# Substitutions in an antibody Fv against bacterial inosine-5'-monophosphate dehydrogenase

The target was bacterial inosine-5'-monophosphate dehydrogenase, possibly a single domain of it: MNHTVTAREMMVSNLVTLSPDMDALDAIDVLLKHKISGAPVVDSNGRFLGIFSEKSCMQFIVGVTYEQLPSTSVMSFVLKDPPTITEETDMLSIAQKFLDGACRRLPVLDEAGRLVGQISRRDLMRVLQHQMRSKDSVKTGGGPYFSALNASQDRPV

Starting Fv (each chain numbered sequentially; binder residues marked HC for heavy or LC for light): VH: QVQLVQSGAEVKKPGSSVKVSCKASGYISRSLSLNWVRQAPGQGLEYLGIIYLYLGIANYNEKFKGRVTITADKSTSTAYMELSSLRSEDTAVYYCARMEDGAGRRRTAEDVWGQGTMVTVSS VL: DVVMTQSPLSLPVTLGQPASISCRSSQSFVERYGLTYLYWFQQRPGQSPRRLIYQVSNRDSGVPDRFSGSGSGTDFTLKISRVEAEDVGVYYCMQANHSPPTFGQGTKLEIK

All structures and binding effects here were computed rather than measured, so experiments might show something different.

## Design 1: HC Y52V

HC Y52, in CDR-H2, lay against target V64, L69 and T72 and hydrogen-bonded to the L69 backbone. Introduced into this binder, HC Y52V was a predicted setback for binding. No reliable bound structure emerged, but valine probably lacked the reach to replace the ring and its hydroxyl. The starting Fv remained the template.

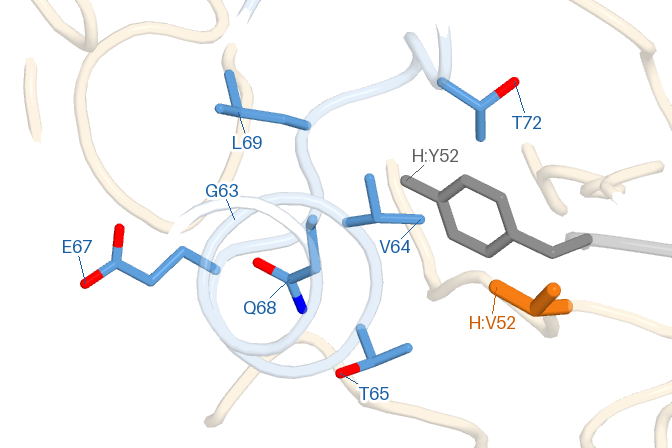
HC Y52V near target V64, L69 and T72, with the old side chain in gray, the new one in orange and target residues in blue. Each close-up shows one of several predicted models, with close polar atoms joined by dashes; the discussion ignores those that don't recur across predictions.

## Design 2: HC Y52I

Isoleucine, one carbon larger than valine, replaced the same tyrosine beside target V64, L69 and T72. The modelled consequence was weakened binding. Again the complex could not be placed with confidence, suggesting that a branched hydrophobic group was not enough here. The template stood.

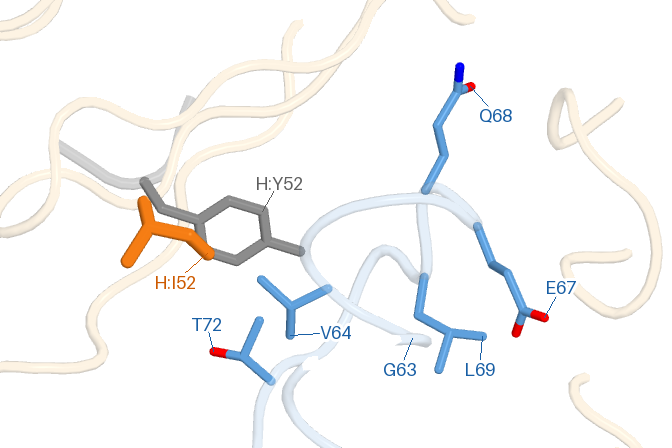
HC Y52I beside target V64, L69 and T72.

## Design 3: LC L35E

LC L35, in CDR-L1, rested against target S76 and K80. Upon LC L35E, the complex was predicted to form more readily. The glutamate made a salt bridge with target K80, likely a better use of a neighbouring lysine than nonpolar contact. This design became the template.

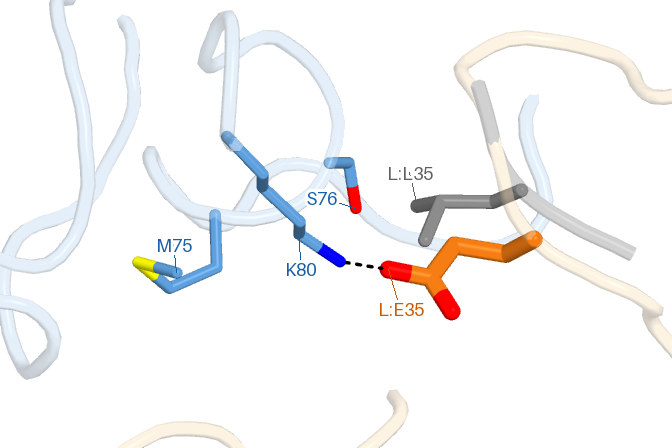
LC L35E with target M75, S76 and K80.

## Design 4: HC R30E

HC R30, in CDR-H1, formed salt bridges with D26 and D29 on a target helix, touched target L25 and hydrogen-bonded to its backbone. HC R30E made the binder bind far worse in the model. The glutamate sat close to both aspartates, so attraction had presumably turned into repulsion. The arginine stayed.

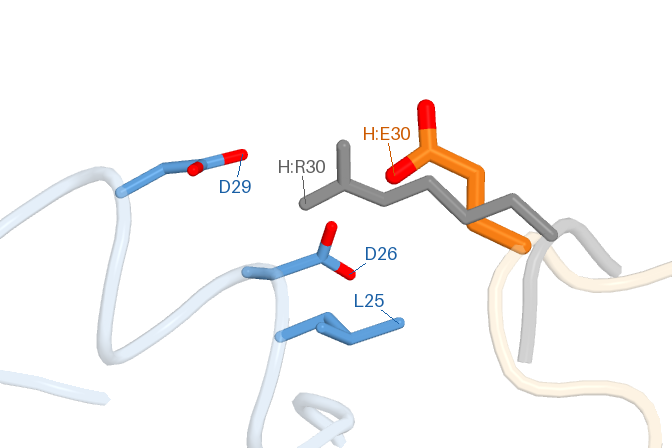
HC R30E with target L25, D26 and D29.

## Design 5: HC Y52F and LC R32I

In the template, HC Y52 contacted target V64 and L69 and bonded to the L69 backbone. LC R32, in CDR-L1, paired with target E67, bonded to the Q68 backbone and touched P70. Together, the substitutions weakened predicted affinity and were dropped.

Phenylalanine kept the nonpolar contacts without the hydrogen bond, while isoleucine only grazed target E67. Lost polar interactions were the likely cost, though neither substitution could be blamed individually.

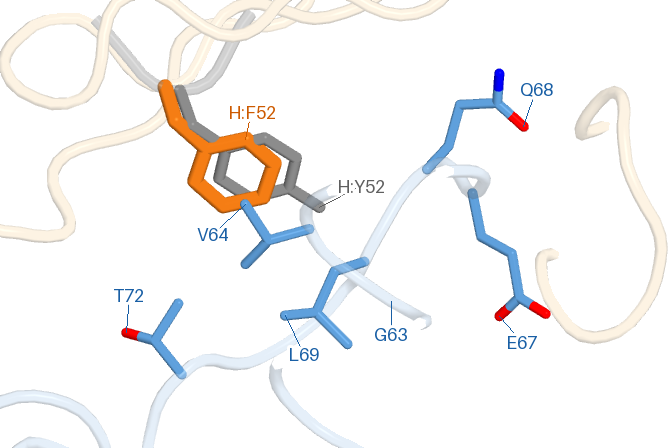
HC Y52F with target V64, E67 and L69.

## Design 6: HC Y52K and LC Y33S

Both tyrosines touched target L69. HC Y52 also met target V64, while LC Y33, in CDR-L1, met target Q59 and F77 and hydrogen-bonded to E67. The model suggested that the pair greatly hindered recognition of the target. It gave no trustworthy structure, but removing two aromatic rings around one leucine plausibly dismantled a hydrophobic cluster. The template was unchanged.

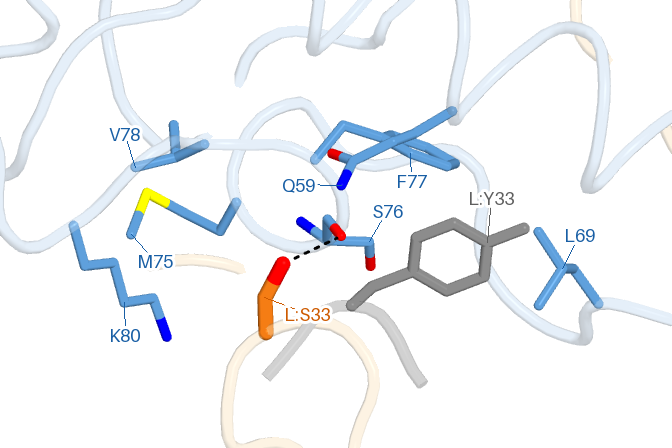
LC Y33S with target Q59, L69 and F77.

## Design 7: HC S31Y

HC S31, in CDR-H1, hydrogen-bonded to target D23 and T72. Introducing tyrosine set predicted binding back, so serine was retained. The ring reached target D23, L25 and D26 and bonded to D26, but the serine's bonds disappeared, as did some CDR-H3 contacts with target S71, T72 and M75. The extra bulk may have shifted how the heavy chain sat.

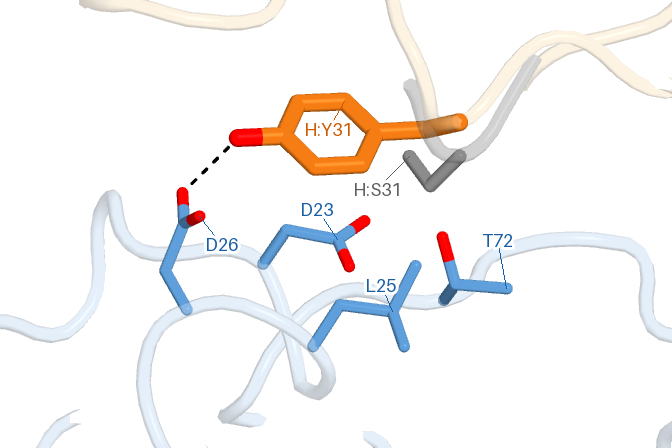
HC S31Y with target D23, L25, D26 and T72.

## Design 8: LC P101T

LC P101, in CDR-L3, leaned on target Q68. The computed consequence of LC P101T was weaker binding. The new residue's backbone hydrogen-bonded to Q68, and gains and losses elsewhere offered no clear explanation. Proline's rigidity may have helped shape the loop, and the template kept it.

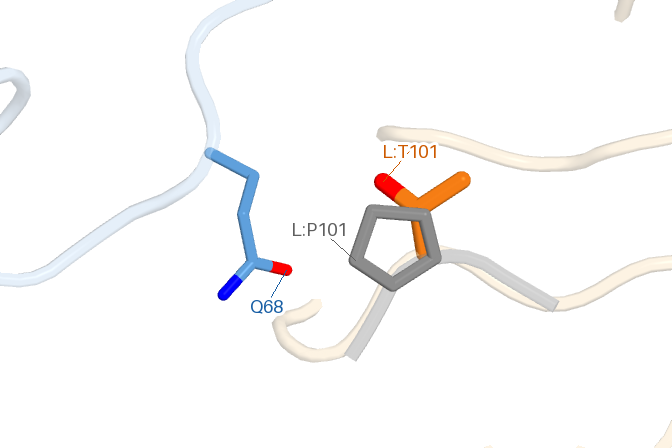
LC P101T beside target Q68.

## Design 9: LC Y37H

LC Y37, in CDR-L1, lay against target P70. With histidine there, the complex was expected to form far less readily. The smaller ring left P70 and only brushed target L69 and S76, while HC Y52 stopped packing against L69. Aromatic faces pair well with proline rings, so losing that contact probably mattered. The substitution was discarded.

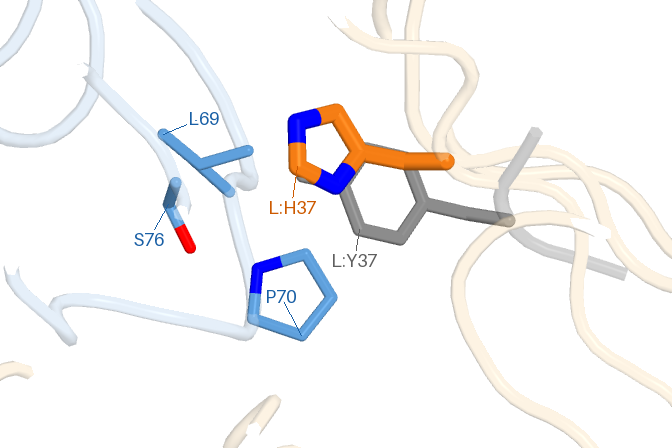
LC Y37H with target L69, P70 and S76.

## Design 10: HC S31H and HC L55F

HC S31 bonded to target D23 and T72, and HC L55, in CDR-H2, touched target L25. The two substitutions made the modelled Fv bind much worse than the template, and neither was kept.

Histidine held the bond to target D23 but lost T72. Phenylalanine added target F60 and V64, while HC A103 lost target M75. Crowding at HC position 31 would fit the HC S31Y result, although the phenylalanine could also have been responsible.

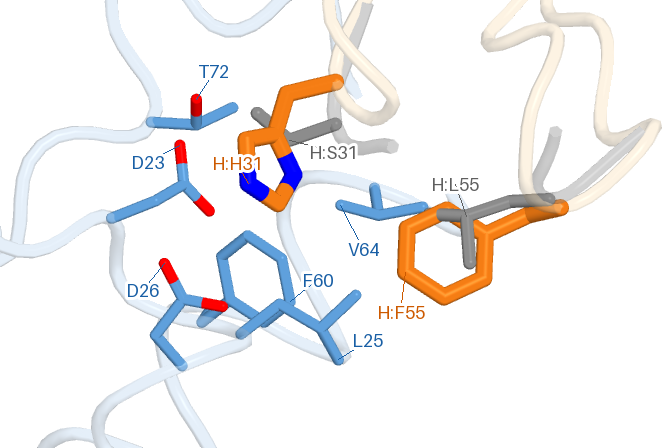
HC S31H and HC L55F with target D23, L25, F60, V64 and T72.

## Design 11: HC A103G

HC A103, in CDR-H3, contacted target M75. HC A103G improved predicted affinity and joined LC L35E in the template. Glycine merely skimmed target P20, D21 and S73, so its own contacts did not explain the gain. A more flexible loop may have let the interface settle: HC Y52 gained a hydrogen bond to the target E67 backbone, and HC N59 one to target Q68.

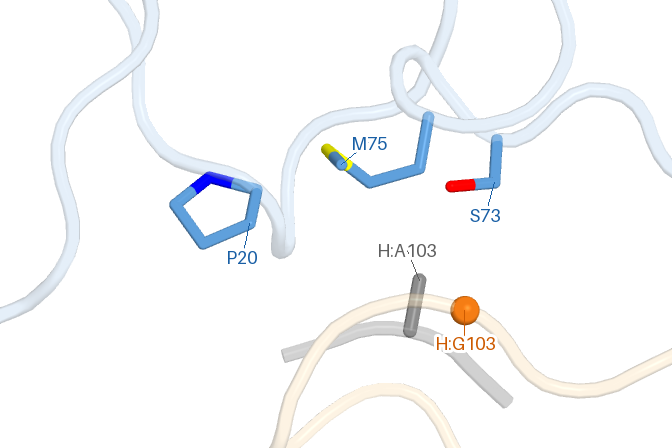
HC A103G with target P20, S73 and M75.

## Design 12: HC E100D and LC A96V

HC E100, in CDR-H3, hydrogen-bonded to target S71 and the T72 backbone. LC A96, in CDR-L3, hardly reached target P70. The model suggested that this pair enhanced recognition, and both entered the template.

Aspartate preserved the bonds with a shorter side chain, valine made fuller contact with P70, and the HC G102 backbone gained a bond to target S71. A snugger fit around this target loop seemed likely, but the two contributions were not separated.

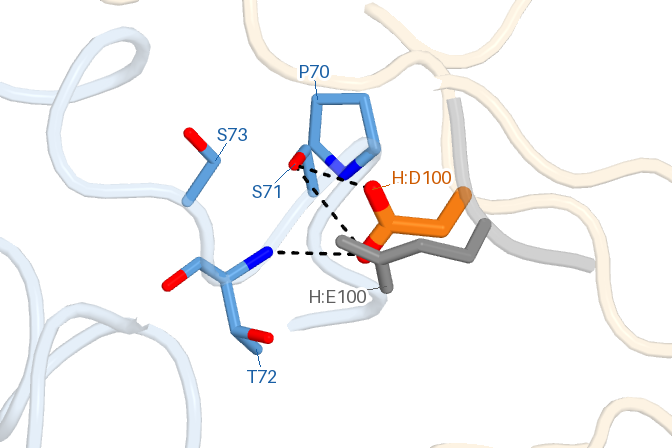
HC E100D with target P70, S71, T72 and S73.

## Design 13: HC D101S and LC Y37F

HC D101, in CDR-H3, and LC Y37 both rested on target P70, with HC D101 also bonding to it backbone to backbone. Introduced together, the substitutions were a setback for predicted binding and were not carried forward.

Serine kept only the backbone bond, phenylalanine still met P70, and HC R105 lost its salt bridge to target D21. A rearranged CDR-H3 or the missing tyrosine hydroxyl could each have contributed.

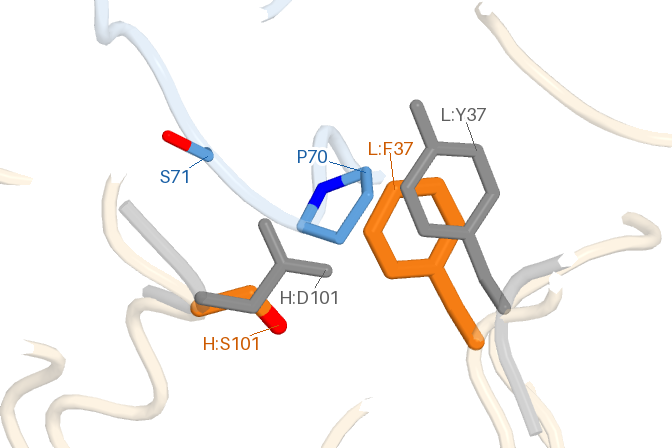
HC D101S and LC Y37F with target P70 and S71.

## Design 14: HC Y52W

HC Y52 now contacted target V64, L69 and T72 and bonded to the backbones of E67 and L69. The predicted consequence of tryptophan was weakened binding, so the template stood. The indole kept the same packing partners but bonded to the target V64 backbone instead. Tyrosine's particular combination of ring shape and hydroxyl position apparently fitted better.

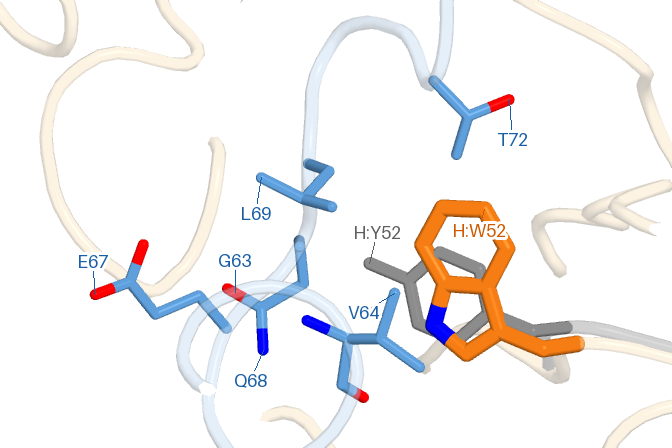
HC Y52W with target V64, E67, L69 and T72.

## The resulting Fv and what the target wanted

Design 12 ranked best, with predicted binding far better than the starting Fv. It carried HC E100D, HC A103G, LC L35E and LC A96V: VH: QVQLVQSGAEVKKPGSSVKVSCKASGYISRSLSLNWVRQAPGQGLEYLGIIYLYLGIANYNEKFKGRVTITADKSTSTAYMELSSLRSEDTAVYYCARMDDGGGRRRTAEDVWGQGTMVTVSS VL: DVVMTQSPLSLPVTLGQPASISCRSSQSFVERYGETYLYWFQQRPGQSPRRLIYQVSNRDSGVPDRFSGSGSGTDFTLKISRVEAEDVGVYYCMQVNHSPPTFGQGTKLEIK

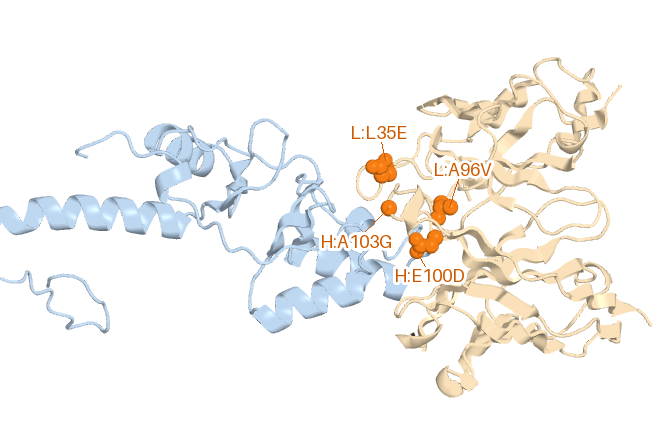
The whole final complex, with the target in pale blue, the binder in pale orange and side chains that differ from the start as orange spheres.

The predictions favored a close fit around target residues V64 to T72. That meant tyrosine at HC 52, for both packing and backbone hydrogen bonds, and tyrosine at LC 37 against target P70. Paired substitutions also supported LC Y33, LC V96, HC D100 and HC D101, with less certainty about each. Around this core, the model preferred complementary charges: HC R30 facing target D26 and D29, LC E35 facing target K80, and possibly LC R32 facing target E67. It also favored a small serine at HC 31, glycine at HC 103 and proline at LC 101.

The predictions argued against an acid at HC 30, bulky rings at HC 31, histidine at LC 37 and every replacement tried for HC Y52.